# Fitting a nanobody to dTTP/UTP pyrophosphatase

The target, dTTP/UTP pyrophosphatase: MNTTVSMILASASPRRKELLRYLVPHFEVMPADIDEETLPTTCSLFEQPLYLAEKKAAALATQHPDALILGCDTAVFASGVILGKPKSERDAFRMLRMLSGKTHTVVTGCCLQQNNRKRVFCEKTAVTFYPLTDTEIDAYLATGEPFDKAGAYGIQGYGRCLVREIHGCYDNVVGLPVARLKRELEAFLSSIDVNF

The starting binder, a nanobody of 118 residues: QVQLQESGGGLVQAGGSLRLSCAASAALSDNFFMGWYRQAPGKERAAAAAAIGPGDTRAADSVKGRFTISRDNAKNTVYLQMNSLKPEDTAVYYCAARSHNNLLKMYWGQGTQVTVSS

The site of interest brings together both ends of the target chain. It includes the N-terminal stretch from M1 to M7, a patch from L23 to H26, nearby L68, and a helical face running from K182 to V194, with F196 just beyond. Residues are numbered straight along each chain, so the nanobody's numbers follow no antibody scheme.

Every structure here is computed, and every change in binding is a prediction rather than a measurement. Each trial makes one or more swaps in the incumbent, the best design so far, and the result takes its place only if it does better. The first incumbent is the starting nanobody, which cannot be placed on the target with confidence.

## CDR3 and its neighbouring loops

What does R98L do at the base of the nanobody's CDR3? It trades a long, positive side chain, with no known target partner, for a shorter hydrophobic one. The variant is a poorer predicted binder. Its position on the target remains uncertain, so contacts cannot explain the decline.

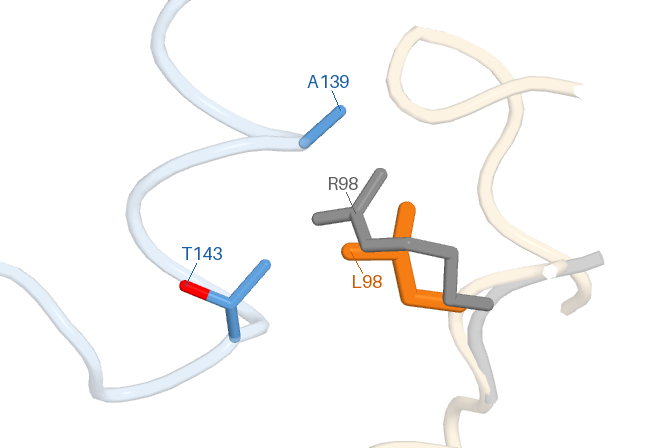
R98L near target A139 and T143, with the old binder laid onto the new pose, the old side chain gray, the new one orange and target residues blue. Here and below, any dashes link polar atoms that lie close in one sampled model; the description keeps to bonds found in a majority of the models.

How does L103F fare further along CDR3? The leucine has no reliable contacts to go by, and phenylalanine keeps its hydrophobic character while adding a broad ring. Predicted binding is weaker. The extra bulk brings no settled pose.

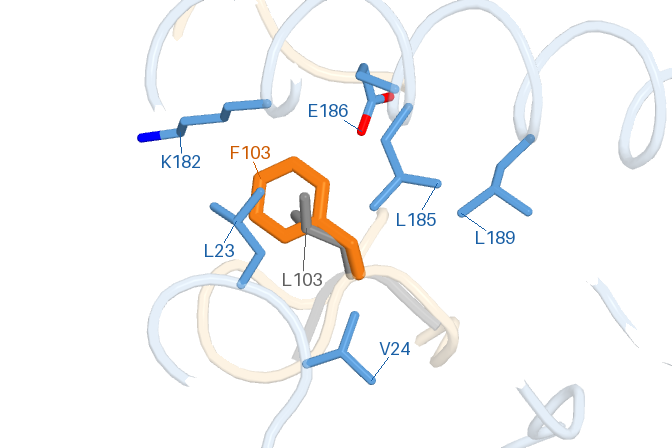
L103F with target L23, V24, L185 and L189.

What about A50K in the binder's CDR2? A small alanine, its surroundings at the interface unknown, becomes a long, charged lysine. This design is predicted to bind more weakly. It too lacks a dependable placement, which leaves the cause open.

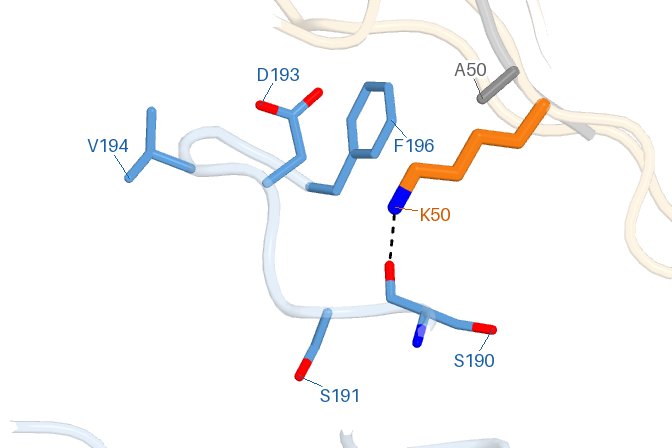
A50K with target S190, D193, V194 and F196.

Does an aromatic ring suit binder position 98? R98Y replaces the still unplaced arginine with a neutral side chain that can both stack and form hydrogen bonds. The result is inferior by the score, and no trustworthy interface appears.

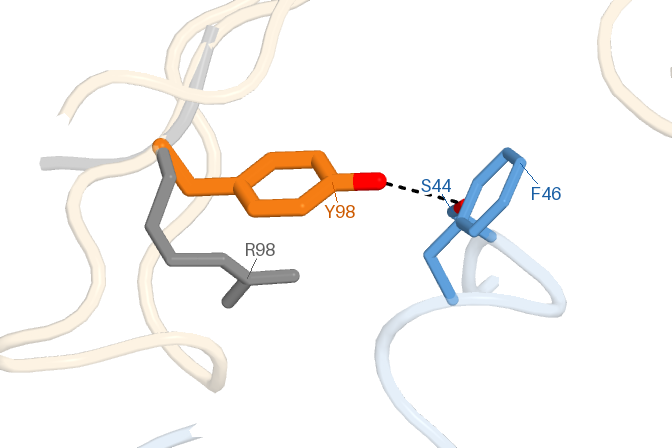
R98Y near target S44 and F46, with the old binder laid onto the new pose.

What happens with F33Y and M34V together in CDR1? One adds a hydroxyl to a ring, and the other shortens and branches a flexible side chain. Neither original residue has an established contact. The pair makes a poorer predicted binder, and with the pose unresolved, neither swap can be singled out.

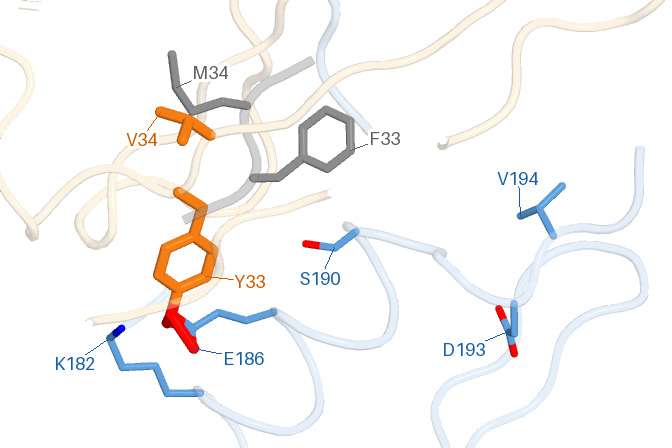
F33Y and M34V with target E186, S190, D193 and V194.

How do A50M and L104E work in combination? They enlarge a CDR2 residue and put a negative charge in place of a CDR3 leucine, both without known partners. Predicted binding weakens. The model again finds no convincing way to seat the nanobody, so either swap could be responsible.

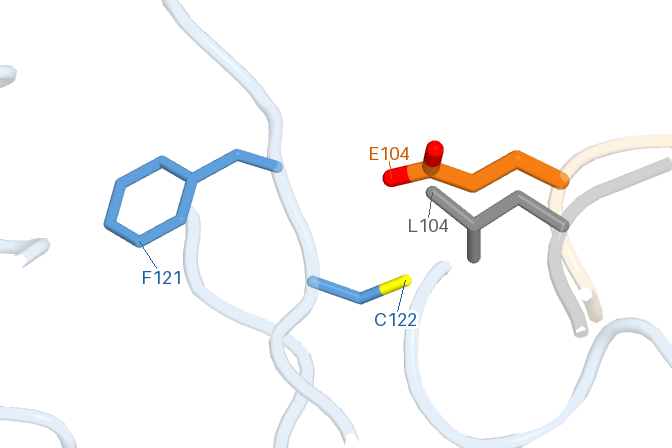
L104E near target F121 and C122, with the old binder laid onto the new pose.

Is isoleucine a different story at position 98? R98I exchanges the same arginine for a stiff, branched hydrocarbon. It is predicted to bind more weakly, and its placement is uncertain. Leucine, tyrosine and isoleucine all remove the positive charge, which hints that the charge is useful, though no contact yet supports that reading.

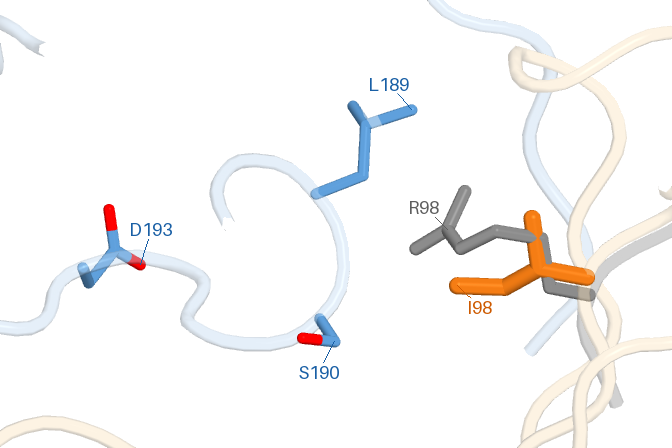
R98I with target L189, S190 and D193.

## The tip and far end of CDR3

What comes of M106L near the end of CDR3? The methionine has no assignable contact, and leucine is similar in size but less flexible. This is a better predicted binder, and it becomes the incumbent. The nanobody now has a credible pose, with the backbone of L106 hydrogen-bonded to the backbone of target T3. Since that bond does not involve the side chain, leucine may help indirectly, by favoring a loop shape that lines up with the target's N-terminus.

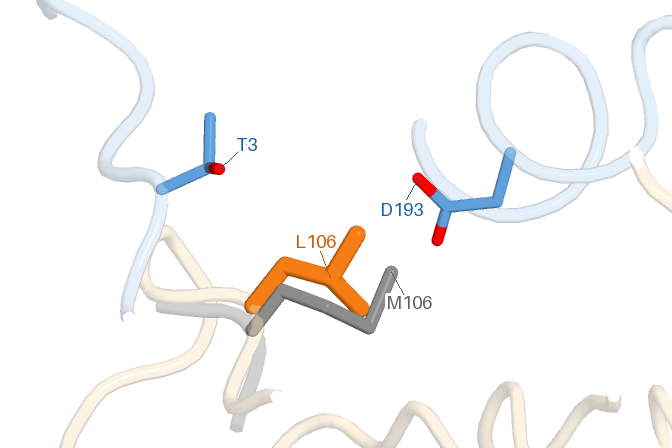
M106L with target T3 and D193.

What do N101R and L103P do to the loop's tip? Binder N101 only grazes target L23 and P25. Binder L103 is much more involved, forming a backbone hydrogen bond with target L23 and resting against L23, K182, L185 and E186. Predicted binding is far stronger, and both swaps join M106L in the new incumbent.

The new residues themselves touch little. R101 brushes target P25, while P103 gives up the backbone bond and lies lightly against L23, V24, L185 and L189. Binder N102 also loses its contact with P25. The gains come elsewhere in the nanobody: F32 meets target L189, R98 settles against D193, and H100 gains a hydrogen bond to K182. Proline restricts the backbone, so a reshaped loop may be presenting its neighbours better, but the two swaps are not tested apart and share the credit.

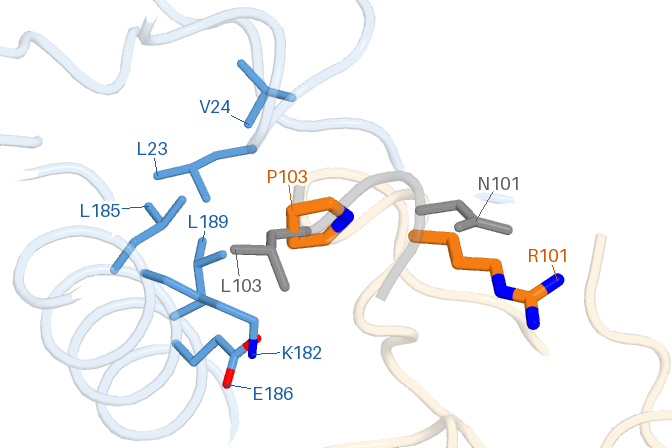
L103P and N101R with target L23, V24, L185 and L189.

## The loops facing the C-terminal helix

How does the incumbent take R58K with H100R? In CDR2, binder R58 lies against target F196, while in CDR3, H100 hydrogen-bonds to target K182 and E186. The variant is predicted to bind far more weakly. The pose is no longer reliable, and this trial alone cannot say which swap unsettles it.

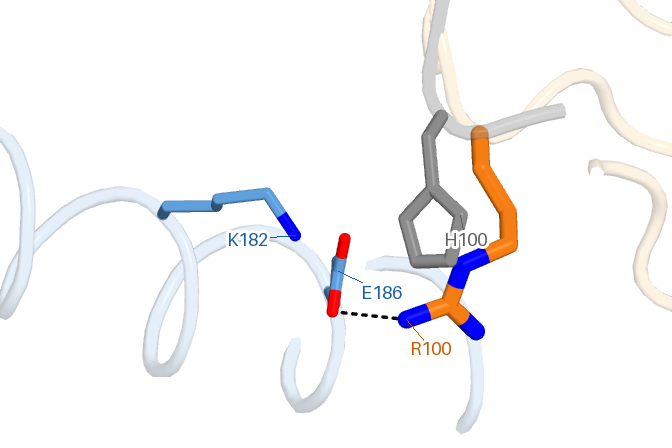
H100R with target K182 and E186.

What if H100R is paired with F33Y? Along with the histidine's bonds to K182 and E186, this alters a CDR1 ring that sits against target S190, D193 and V194. The design is far inferior by the score. With two helix contacts changed at once, the nanobody has no well-defined position.

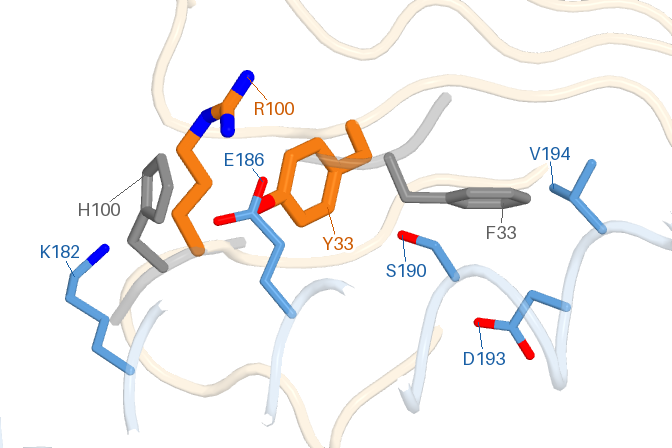
F33Y and H100R with target K182, E186, S190, D193 and V194.

And G55D alongside H100R? Binder G55, in CDR2, has no consistent contact with the target, so only the histidine's partners are directly involved. Predicted binding is much weaker, and the pose dissolves. Suspicion falls on the recurring H100R, although replacing a glycine can itself strain a loop.

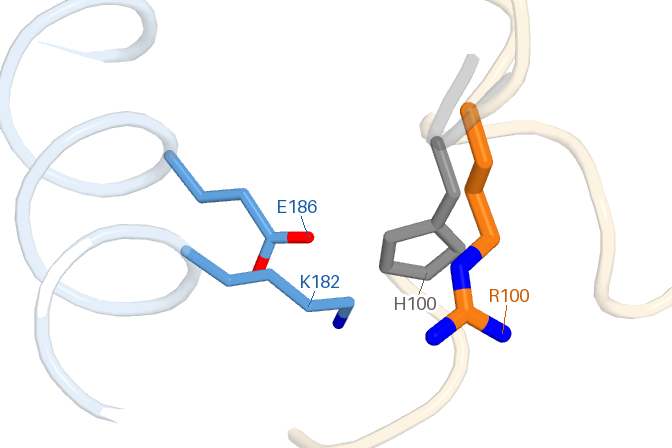
H100R with target K182 and E186.

What does F33Y do by itself? The swap adds only a hydroxyl to the ring lying on target S190, D193 and V194. It makes a far poorer predicted binder. Tyrosine touches the same residues, but the adjacent binder F32 loses its hold on target L189. The hydroxyl may be awkward to accommodate and nudge CDR1 out of position, though the visible change is small for so large a decline.

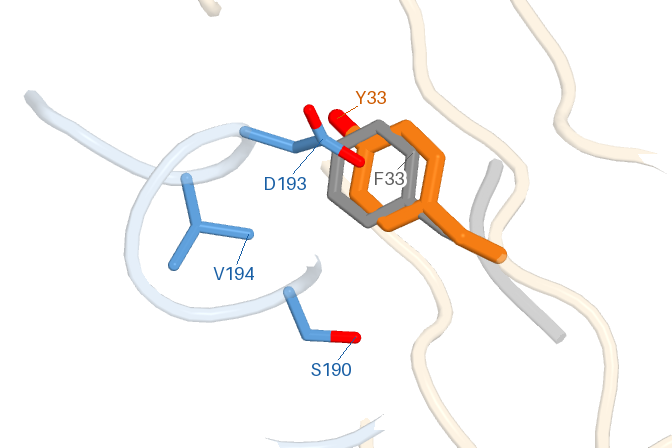
F33Y with target S190, D193 and V194.

## Across the helix and the chain ends

How do the hydrophobic exchanges F32L and L104I play out? Binder F32 covers target E186 and L189. Binder L104 pairs its backbone with target V5 and nestles against V5, M7 and V24. The design is predicted to bind much more weakly.

L32 reaches E186 but not L189, and I104 keeps the backbone bond while losing its packing against V5. Binder F33 slips off target S190, and H100 loses its bonds to K182 and E186. New contacts, from binder R45 and Y94 to target M1 and from N102 to P25, do not compensate. Shape seems to matter as well as hydrophobicity here, but the cost cannot be divided between the swaps.

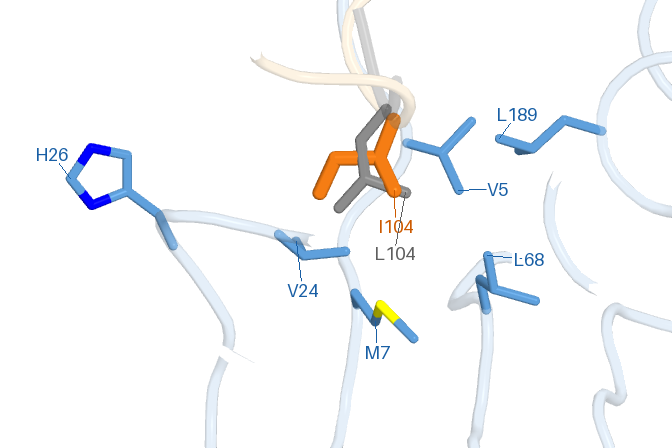
L104I with target V5, M7, V24 and L189.

What is the effect of H100R alone? The compact histidine bridging target K182 and E186 becomes a longer, positively charged arginine. Predicted binding is far weaker, and the nanobody can no longer be placed with confidence. This swap is thus sufficient to produce the kind of decline seen in its earlier pairings. Arginine could in principle pair with E186, but it probably fits the spacing poorly and is repelled by K182, whereas neutral histidine can both donate and accept hydrogen bonds.

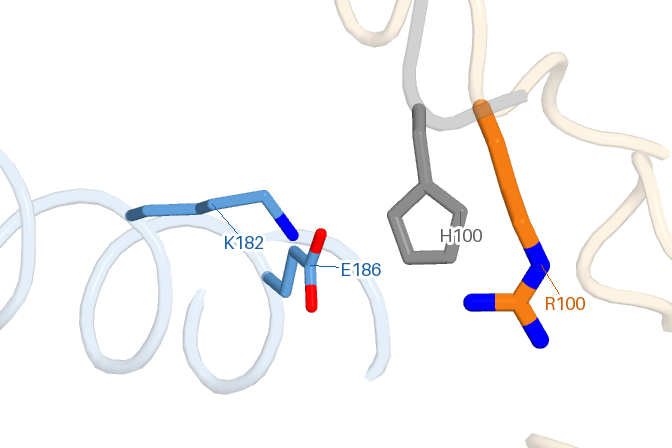
H100R with target K182 and E186.

Where do I52M and L106Y lead? Binder I52, in CDR2, leans on target S190, and L106 makes the backbone bond with T3. The outcome is far inferior by the score.

Y106 keeps that bond, touches target V5 and hydrogen-bonds to the backbone of L189, but M52 finds no lasting partner and the whole nanobody shifts. Binder N102 picks up target P25 and W108 picks up F196, while F32 leaves E186 and L189, and F33 leaves D193. Either swap could drive the move, and the new contacts appear to be worth less than CDR1's grip on the helix.

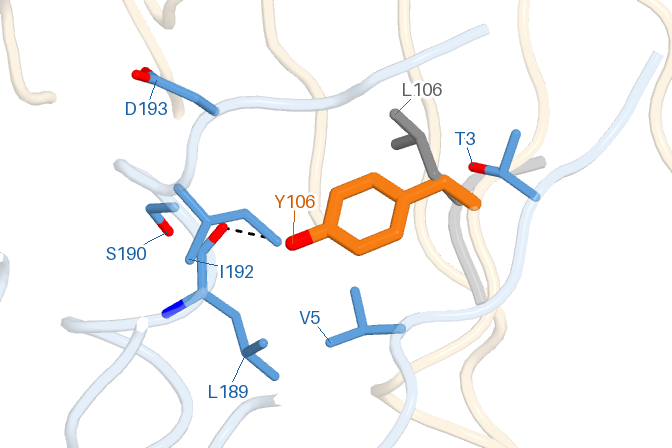
L106Y with target T3, V5, L189 and D193.

What does R58K do on its own? The binder's arginine lies along target F196, and lysine retains both a positive charge and a long hydrocarbon stem. Predicted binding is about the same, and the incumbent stays. K58 also rests against F196, suggesting that either side chain can serve. This again points to H100R as the source of the decline when the two are combined.

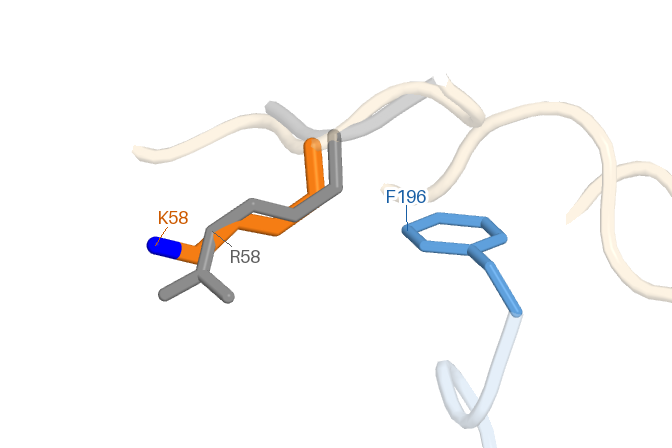
R58K with target F196.

## What the target wants

The best design carries N101R, L103P and M106L. It is a far better predicted binder than the start, with a confidently modelled interface.

Its sequence: QVQLQESGGGLVQAGGSLRLSCAASAALSDNFFMGWYRQAPGKERAAAAAAIGPGDTRAADSVKGRFTISRDNAKNTVYLQMNSLKPEDTAVYYCAARSHRNPLKLYWGQGTQVTVSS

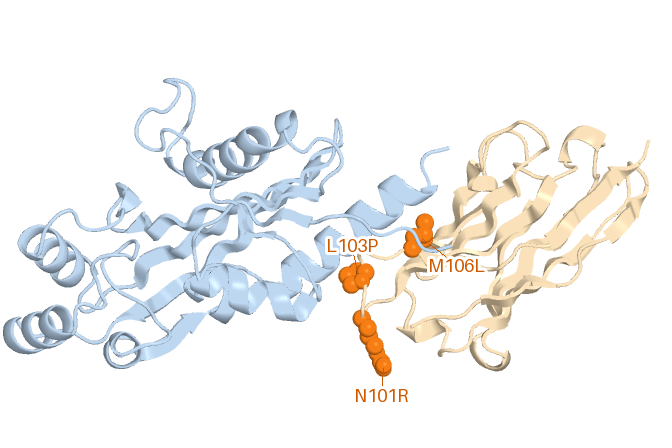
The whole final complex, with the target pale blue, the binder pale orange and the side chains that differ from the start as orange spheres.

Along the target's C-terminal helix, the predictions favor phenylalanine at binder position 32, over E186 and L189, and at 33, over S190, D193 and V194. They favor histidine at 100, between K182 and E186. Binder R98 forms a salt bridge with target D193, which may explain why its neutral replacements fare poorly, although those are tested only before a pose emerges. Binder Y37 hydrogen-bonds to the backbone of D193, and I52 touches S190. Beyond the helix, target F196 lies against binder A47, A60 and R58, where lysine does about as well.

At the target's N-terminus, the favored arrangement pairs backbones: binder L104 with V5, and L106 with T3. The L104 side chain fits against target V5, M7 and V24, while binder K105 and W108 lie along the tail, with W108 also hydrogen-bonding to T3. At the tip of CDR3, R101 and P103 are favored as a pair despite touching little themselves.

The predictions argue most clearly against arginine at 100 and tyrosine at 33, each costly on its own. They also disfavor the pairs F32L with L104I and I52M with L106Y, which gain contacts elsewhere while loosening the nanobody's modelled hold on the helix.